# Fitting a nanobody to an exposed strand of a cupin

An exposed β-strand poses a double problem for a binder. Its backbone offers hydrogen bonds that demand precise geometry, while its side chains can put charged and greasy groups side by side. The target here, a cupin domain-containing protein from *Streptomyces*, presents such a strand, with arginine and lysine followed by hydrophobic residues and with loops nearby.

Target sequence: MTVRKIVLPPGGTTGWHYHPGRLLVVVDQGVLTHTHADLAVETLTAGNCLVEARGAEHAHIGTNLGDTPLVLHAIYFQPSPESPLAVQVAAPVASDRLAE

Starting nanobody: QVQLQESGGGLVQAGGSLTLSCAVSGLDYDNYIVGWFRQAPGKEREFVAAINSFTGNTYYTDSVKGRFTISRDNAKNTVFLQMNSLKPEDTAVYYCAARWASIFDVSSRESDYKYWGQGTQVTVSS

Computed backbone of the complex, before any changes:
Amino acid sequence: MTVRKIVLPPGGTTGWHYHPGRLLVVVDQGVLTHTHADLAVETLTAGNCLVEARGAEHAHIGTNLGDTPLVLHAIYFQPSPESPLAVQVAAPVASDRLAE
Amino acid sequence: QVQLQESGGGLVQAGGSLTLSCAVSGLDYDNYIVGWFRQAPGKEREFVAAINSFTGNTYYTDSVKGRFTISRDNAKNTVFLQMNSLKPEDTAVYYCAARWASIFDVSSRESDYKYWGQGTQVTVSS
């Protein structure tokens, strides 16, 4: 189990990625815009949390569309101590459809 | 306040090895990059290596690939630069620097780094 504090400035993103293990994300400050591989979008405000699915089929990106810092606390349940917390991937092909 | 403190510099013969350390304190988040830069007398400061402290991903300038290794100690916020097969042209003041990063970011641009150490001298004699 690994805990990280992540700060995204206005306009900052996590980049597209997936997790080998499950994780809990808590929004401490700001608003998280969470976009899934199928382009479904969730927004989470401070005080809320999200349990993220694991595996390459559950790629996603977190974005700060606000004008103040987004502060997240993430709890990673790694399959092993050697597993990466996150694996970078290319944006899904369907991501280009956000401009429909 | 964010502070970076280099240590481990010194005099070494060509072909030798040296380990530099960068102690990072005061960062209140875990998504940052630590980079090493160096400046030889009369030259501009140049990028050497960087590590993303969140992912562990590394990036090296071409002239040090295979000779230098950047690593970190997760428990102590310390970044290391292992320098092997040292050459006289590696002689420089070495600086560690830090910046905020997107999760997967790695940057070689000096202007992207906000926090800087004071430098440690490395001298490689022939």
């Amino acid at each position: 189990m690994t805990v990280r504090k992540i700060v995204l400035p206005p306009g900052g993103t996590t980049g597209w990625h997936y997790h080998p293990g499950r994780l809990l994300v808590v929004v401490d400050q700001g608003v998280l815009t969470h976009t899934h591989a199928d382009l479904a979008v969730e927004t989470l405000t401070a005080g809320n949390c999200l349990v993220e699915a694991r595996g390459a089929e559950h790629a996603h990106i977190g974005t700060n569309l606000g004008d103040t810092p987004l502060v997240l606390h993430a709890i990673y349940f790694q399959p092993s101590p050697e597993s990466p917390l996150a694996v970078q991937v290319a944006a899904p092909v369907a991501s280009d459809r956000l401009a429909e | 306040q964010v502070q970076l403190q280099e240590s481990g510099g010194g005099l070494v013969q060509a072909g030798g090895s040296l380990t530099l350390s960068c102690a990072v304190s005061g960062l209140d988040y875990d998504n940052y990059i630590v980079g090493w830069f160096r400046q030889a007398p009369g030259k501009e400061r140049e990028f050497v290596a960087a590590i993303n402290s969140f992912t562990g991903n590394t990036y090296y300038t071409d002239s040090v690939k295979g000779r230098f290794t950047i690593s970190r100690d997760n428990a102590k916020n310390t970044v290391f630069l292992q320098m092997n097969s040292l050459k006289p042209e590696d002689t420089a003041v070495y600086y560690c620097a830090a910046r905020w990063a997107s999760i997967f970011d790695v940057s070689s641009r000096e202007s992207d780094y906000k926090y800087w150490g004071q430098g440690t001298q490395v001298t490689v004699s022939s």

All structures and effects on binding here are computed rather than measured, and reflect how a model judges the interface. Residues are numbered sequentially along each chain, without an antibody numbering scheme. Each variant is made from the best design so far, called the reference, and compared with it. Mutations are always in the nanobody, whose binding loops are CDR1, CDR2 and CDR3.

## The rim of the site and target Ile6

Q: Binder Ile33, in CDR1, has no steady contact with the target. What does I33Q do?

A: The variant scores above the starting design and becomes the reference. Gln33 finds no partner either, and binder Ile103 loses its contact with target Ile6, so the contacts do not explain the gain.

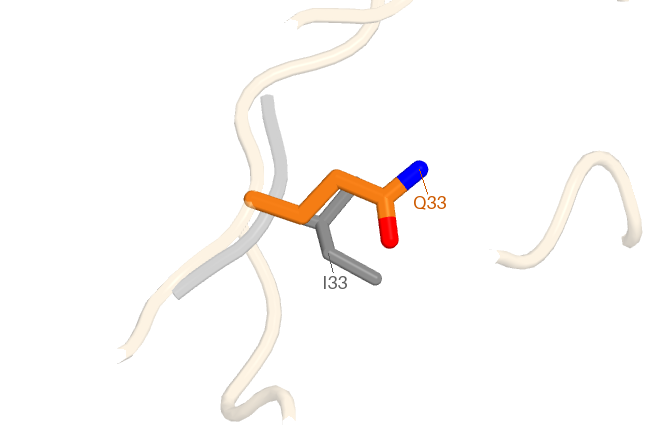
I33Q, with the old side chain gray and the new one orange; target residues, blue in close-ups, are too distant to appear here. Dashes in these pictures mark polar contacts in a single prediction; the text goes by what most predictions agree on, which may be fewer bonds.

Q: Binder Thr55 makes no lasting target contact, while Ile103 rests against target Thr14. How does T55G+I103F fare?

A: The predicted effect is strongly negative. Gly55 stays unengaged, and Phe103 touches target Ile6 as well as Thr14. However, binder Phe54 loses target Arg4 and Ile6, and the backbone of binder Asp28 loses its hydrogen bond to target Lys5. The new ring may displace its neighbours, or glycine may loosen CDR2.

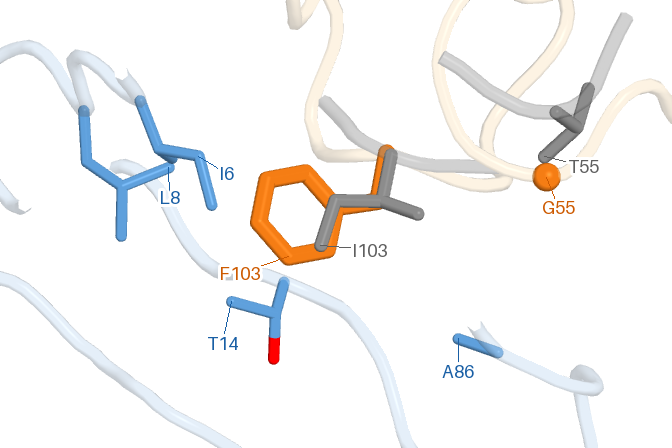
T55G+I103F, with target Ile6, Leu8, Thr14 and Ala86.

Q: T55S+I103L changes the same binder pair, the unengaged Thr55 and the Ile103 that meets target Thr14. What follows?

A: This variant scores far above the reference, and both mutations are carried forward. Leu103 keeps target Thr14 and adds Ile6, while Ser55 has no steady partner. Leucine may reach Ile6 without the crowding of a ring, although its share of the gain cannot be separated from serine's.

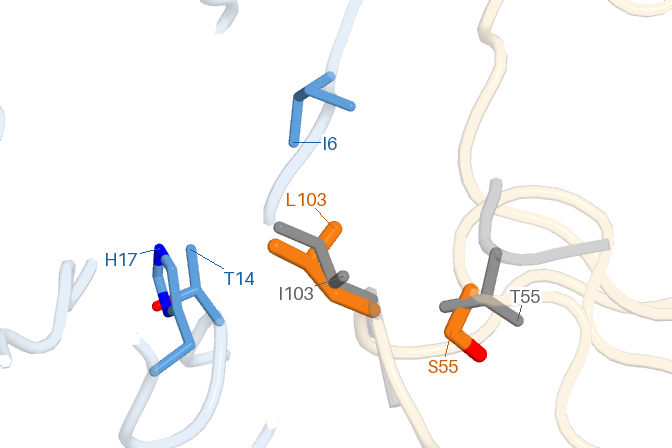
T55S+I103L beside target Ile6, Thr14 and His17.

Q: Binder Asn31 touches target Ile6 and hydrogen-bonds to the Val7 backbone. Binder Phe54 now lies against target Ile6, Tyr76, Leu85 and Ala86. What comes of N31L+F54Y?

A: It scores far below the reference. The model cannot place the nanobody reliably, so no new contacts can be read. Leucine cannot make asparagine's side-chain hydrogen bond, and tyrosine brings a hydroxyl into a largely greasy patch. Either could be costly.

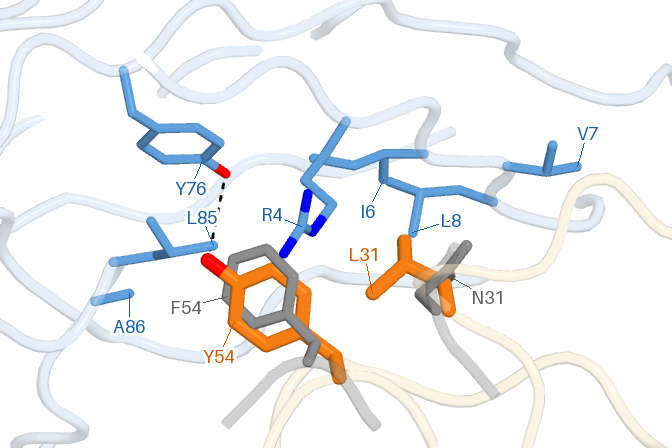
N31L+F54Y, with target Ile6, Val7, Tyr76, Leu85 and Ala86.

Q: Binder Phe54 occupies that same patch, and Lys114 in CDR3 has no steady target partner. How does F54I+K114A compare?

A: The predicted effect is positive, making this the new reference. Ile54 touches target Arg4 and Ile6, and Ala114 remains unengaged. Binder Asp30 gains contact with target Lys5, and binder Leu103 with target His17, although framework Arg72 now sits near the like charge of target Arg4. A smaller residue at 54 may let the nanobody settle against the strand, and removing a lysine may suit this positively charged stretch. Neither mutation is tested alone.

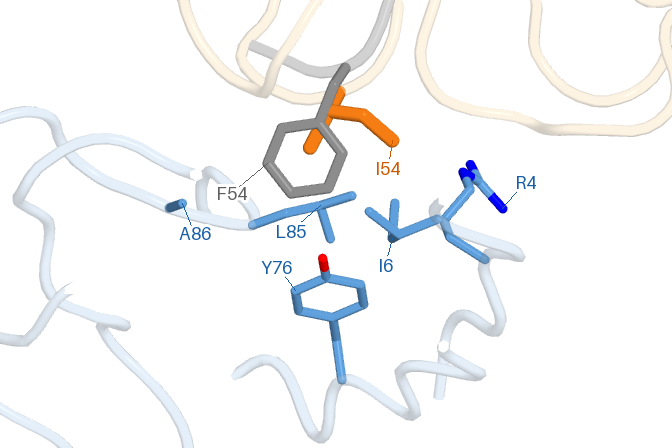
F54I among target Arg4, Ile6, Tyr76, Leu85 and Ala86.

## CDR3 and the target loops

Q: Binder Gln33 has no steady contact, whereas Phe104 lies against target His17, Ala86, Val87 and Gln88. What does Q33I+F104G do?

A: The variant falls far below the reference, and its placement on the target is uncertain. Glycine removes a ring that spans two target loops and adds flexibility, a plausible cause. The variant also undoes the favorable I33Q, so the blame may be shared.

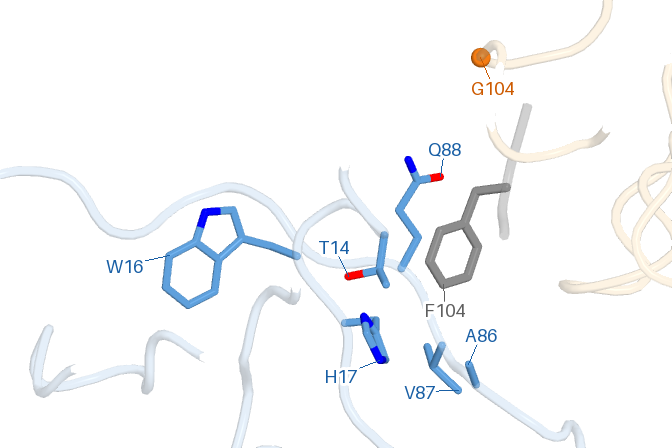
F104G laid onto the reference pose, with target His17, Ala86, Val87 and Gln88.

## Along the target strand

Q: Binder Tyr29 leans on target Val7. What happens when Y29F removes its hydroxyl?

A: The predicted effect is strongly negative, with no dependable binding geometry. Phenylalanine keeps the ring, and the reference shows no hydrogen bond from Tyr29 to the target, so the contacts leave this loss unexplained.

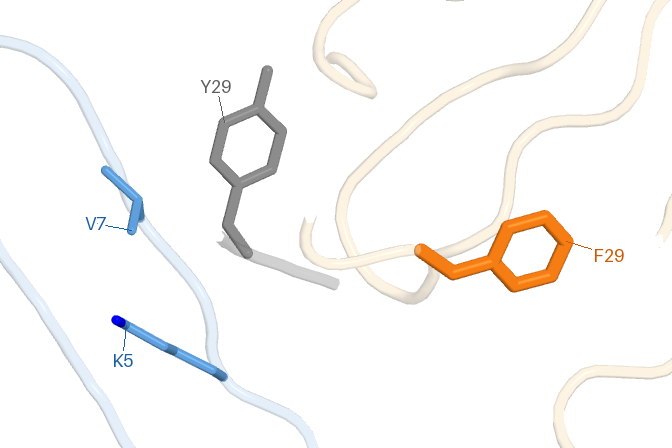
Y29F overlaid on the reference pose, beside target Lys5 and Val7.

Q: Binder Asp30 touches target Arg4 and Lys5, and both its backbone and its side chain hydrogen-bond to the Lys5 backbone. Binder Trp100 bonds to the backbone of target Val7 and covers Leu8 and Pro9. How does D30Y+W100L fare?

A: It scores far below the reference, and the model settles on no clear complex. Tyrosine removes a negative charge beside two basic residues, while leucine lacks tryptophan's hydrogen-bond donor and broad face. Either mutation, or both, could weaken the predicted hold on the strand.

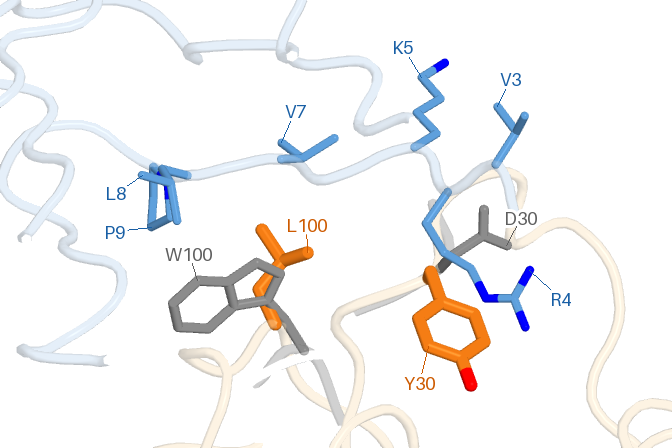
D30Y+W100L, with target Arg4, Lys5, Val7, Leu8 and Pro9.

Q: Binder Asn31 contacts target Ile6 and bonds to the Val7 backbone. What is the effect of N31V alone?

A: The predicted effect is negative and large, and the nanobody's position becomes uncertain. Valine is close to asparagine in size but, like the leucine tried earlier, has no polar group. This suggests that the amide's hydrogen bond matters more here than added greasy surface.

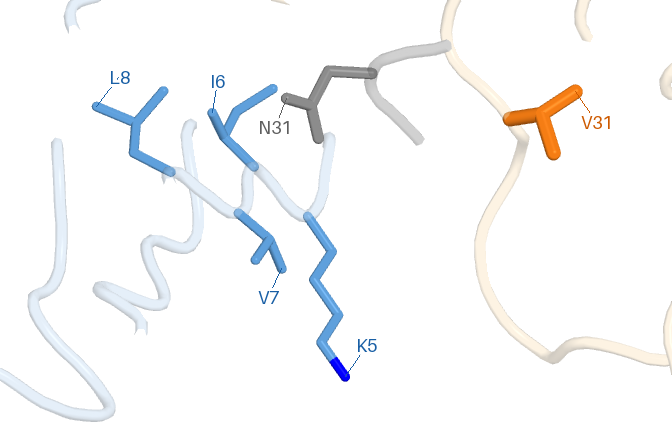
N31V placed on the reference pose, with target Lys5, Ile6, Val7 and Leu8.

Q: Y29T replaces the binder ring that leans on target Val7 with a short side chain bearing a hydroxyl. How does it score?

A: It scores far below the reference. Thr29 still touches target Val7, but binder Asp30 loses its packing against target Lys5. Since neither phenylalanine nor threonine substitutes, the whole tyrosine may be needed, perhaps to shape CDR1.

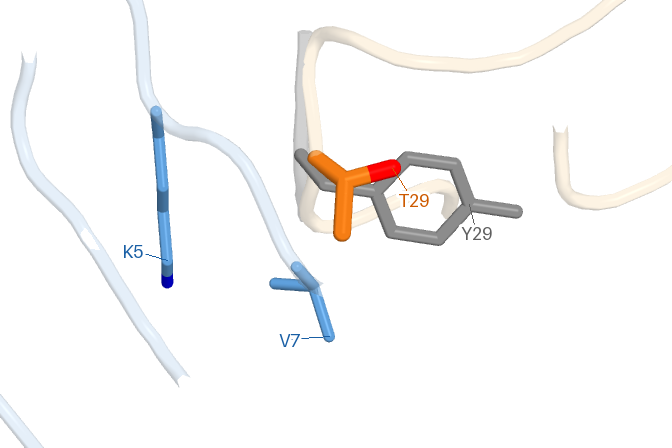
Y29T next to target Lys5 and Val7.

Q: Binder Asp30 lies against target Arg4 and Lys5 and bonds to the Lys5 backbone. What does D30Y do with binder Trp100 left in place?

A: The predicted effect is strongly negative, and no reliable docking emerges. D30Y is thus enough for a large loss, so its earlier pairing says little about W100L. A small carboxylate probably suits this spot because it accepts a hydrogen bond from the backbone while sitting near positive charge.

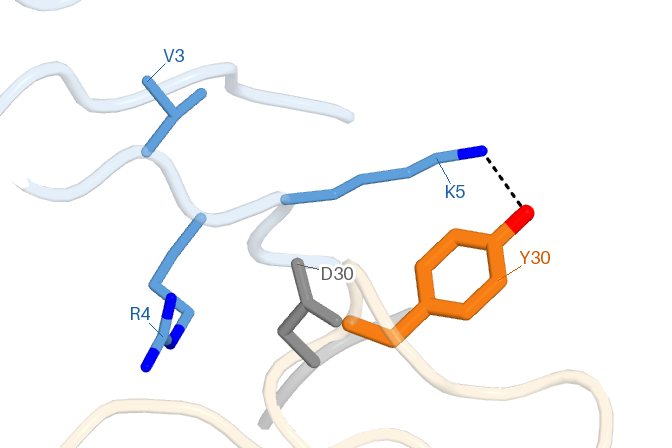
D30Y with target Val3, Arg4 and Lys5.

## Target Lys5 and the CDR3 hydrogen bonds

Q: Binder Asp28 holds target Lys5 through a salt bridge and a hydrogen bond from its own backbone. Binder Trp100 engages the target's Val7 backbone, Leu8 and Pro9. What comes of D28S+W100D?

A: The variant lands far below the reference. Ser28 keeps the backbone hydrogen bond but loses the salt bridge, and Asp100 makes no steady target contact. Both losses are plausible causes, and this pair cannot tell them apart.

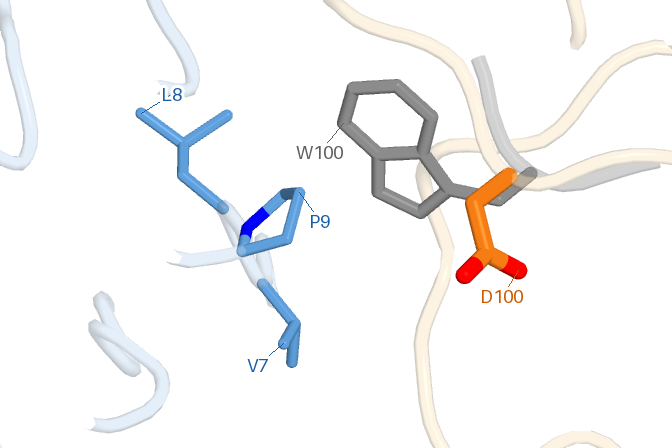
W100D with target Val7, Leu8 and Pro9.

Q: Binder Asp28 pairs with target Lys5, and binder Ser102 hydrogen-bonds to the backbone of target Thr13. How does D28Y+S102Q compare?

A: Its predicted effect is strongly negative. Tyr28 trades both links to target Lys5 for contact with Val7, and Gln102 only grazes Thr13. Binder Leu103 also loses target Ile6 and His17. The larger side chains seem unable to reproduce the short polar links and may shift CDR3.

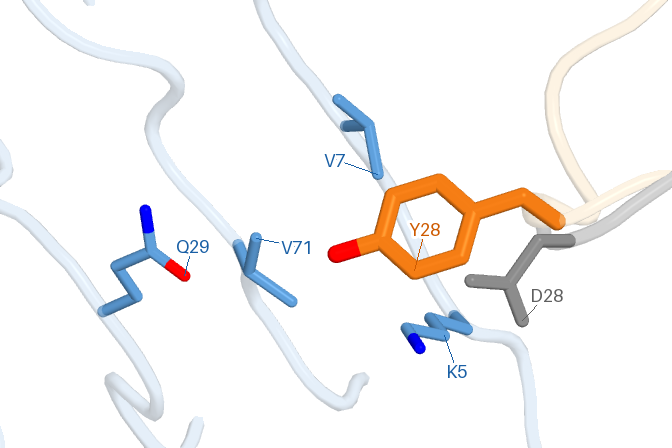
D28Y with target Lys5, Val7, Gln29 and Val71.

Q: What happens when D28Y alone replaces the binder aspartate paired with target Lys5?

A: This also scores far below the reference. Tyr28 rests against target Lys5, but the salt bridge and hydrogen bond are gone. Packing appears to be a poor substitute for charge pairing, even with binder Ser102 intact.

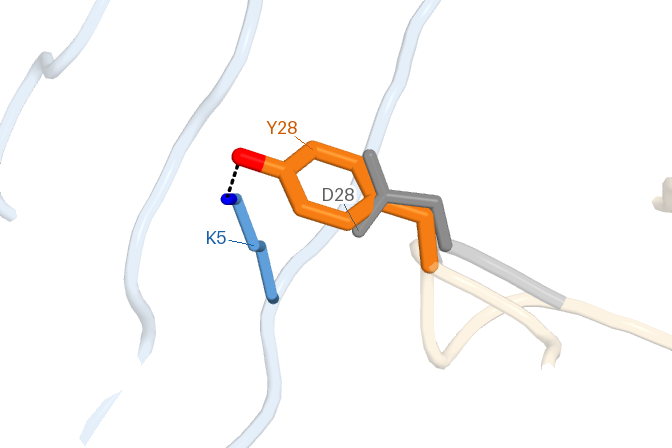
D28Y beside target Lys5.

Q: D28E+S102G lengthens the binder acid that pairs with target Lys5 and removes the hydroxyl that bonds to target Thr13. What is the result?

A: The predicted effect is negative by a wide margin. Glu28 only brushes target Lys5, and Gly102 has no steady partner. The salt bridge may depend on aspartate's length as well as its charge, though losing the serine's bond could also account for the drop.

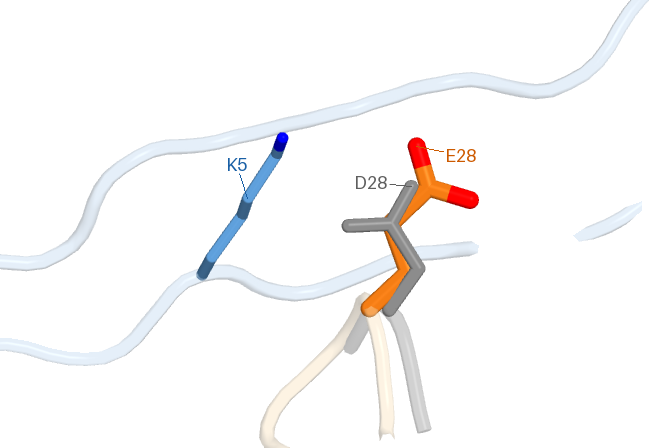
D28E beside target Lys5.

## CDR2 and CDR3 around target Ile6

Q: Binder Ile54 sits against target Arg4 and Ile6. What does I54K do?

A: It scores far below the reference, with no trustworthy arrangement of the two proteins. Lysine would put a positive charge beside target Arg4, which already has binder Arg72 nearby. Repulsion and poorer hydrophobic packing against target Ile6 are likely reasons.

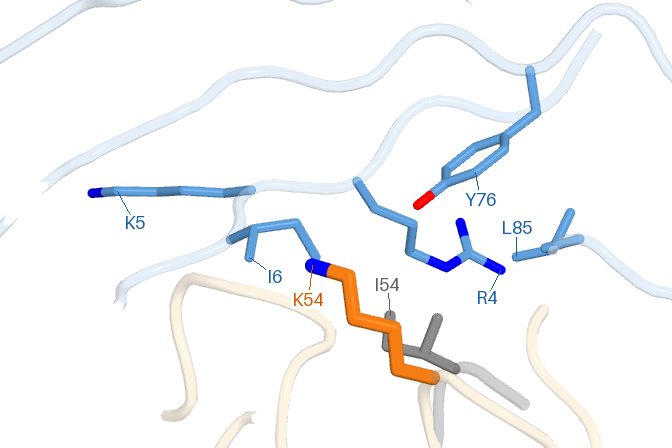
I54K laid onto the reference pose, with target Arg4, Lys5, Ile6, Tyr76 and Leu85.

Q: Binder Ile54 touches target Arg4 and Ile6, while binder Leu103 touches target Ile6, Thr14 and His17. How does I54A+L103F, shrinking one and enlarging the other, fare?

A: The predicted effect is strongly negative. Ala54 makes only glancing contact with target Ile6 and Leu85. Phe103 keeps leucine's partners, but binder Ser102 loses its hydrogen bond to target Thr13. Extra bulk in CDR3 apparently cannot replace the packing lost from CDR2.

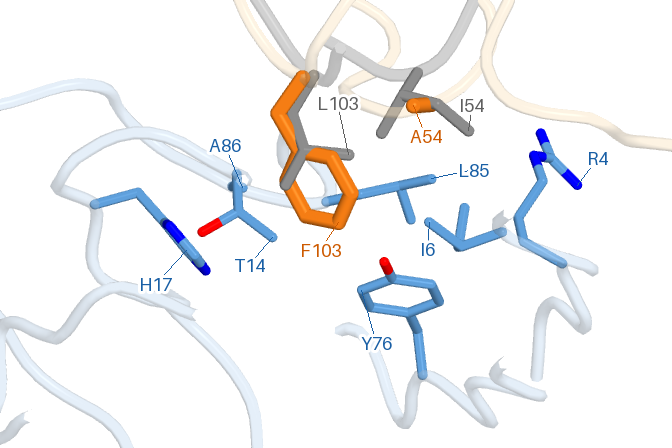
I54A+L103F, with target Arg4, Ile6, Thr14, His17 and Leu85.

Q: I54F+L103F puts rings at both of these binder positions flanking target Ile6. How does it score?

A: It scores below the reference. Phe54 contacts target Ile6, Tyr76, Leu85 and Ala86. Phe103 keeps leucine's partners and adds a backbone-to-backbone hydrogen bond with target Thr14, and binder Trp100 gains target Gly12. However, binder Asp30 loses its packing against target Lys5, and binder Ser102 again loses its bond to target Thr13. That bond disappears in both L103F variants, suggesting that the ring shifts CDR3. The milder drop here suggests that position 54 prefers phenylalanine to alanine.

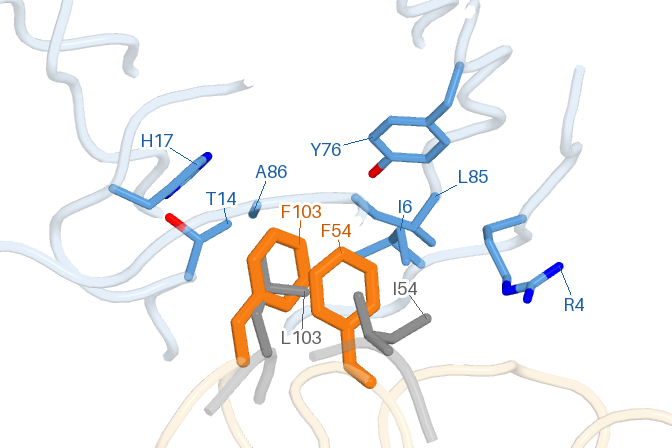
I54F+L103F, with target Ile6, Thr14, His17, Tyr76, Leu85 and Ala86.

## The whole interface

The best design overall carries I33Q+F54I+T55S+I103L+K114A. It scores far above the start, and its interface is predicted with confidence.

Final nanobody: QVQLQESGGGLVQAGGSLTLSCAVSGLDYDNYQVGWFRQAPGKEREFVAAINSISGNTYYTDSVKGRFTISRDNAKNTVFLQMNSLKPEDTAVYYCAARWASLFDVSSRESDYAYWGQGTQVTVSS

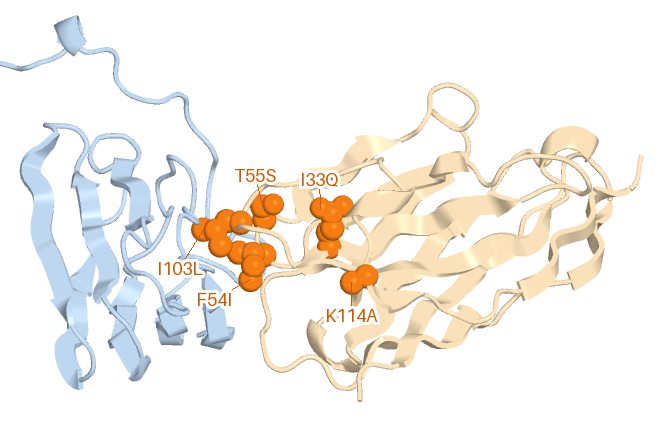
The final complex, with the target pale blue, the binder pale orange and the side chains that differ from the start as orange spheres.

The predictions favor a CDR1 that matches the target strand closely. Binder Asp28 pairs with the charge of target Lys5, while binder Asp30 and Asn31 use short polar side chains to bond to the strand's backbone. Binder Tyr29 lies against target Val7, and neither phenylalanine nor threonine replaces it. Single mutations support each of these four choices.

Around target Ile6, the predictions favor medium-sized aliphatic side chains, namely binder Ile54 and Leu103, though each arrives with a second mutation. Elsewhere in CDR3, they favor keeping the large aromatics Trp100, over target Leu8 and Pro9, and Phe104, against the target loops, along with the small hydroxyl of Ser102 at the target Thr13 backbone. The evidence for these three comes only from paired mutations. Binder Gln33, Ser55 and Ala114 are carried along without steady target contacts, and only Gln33 is shown to help on its own.

The predictions argue against bulky or greasy replacements for the short polar residues of CDR1, and against a positive charge at binder position 54. Less directly, they also disfavor alanine at 54, phenylalanine at 103, and stripping the rings from positions 100 and 104.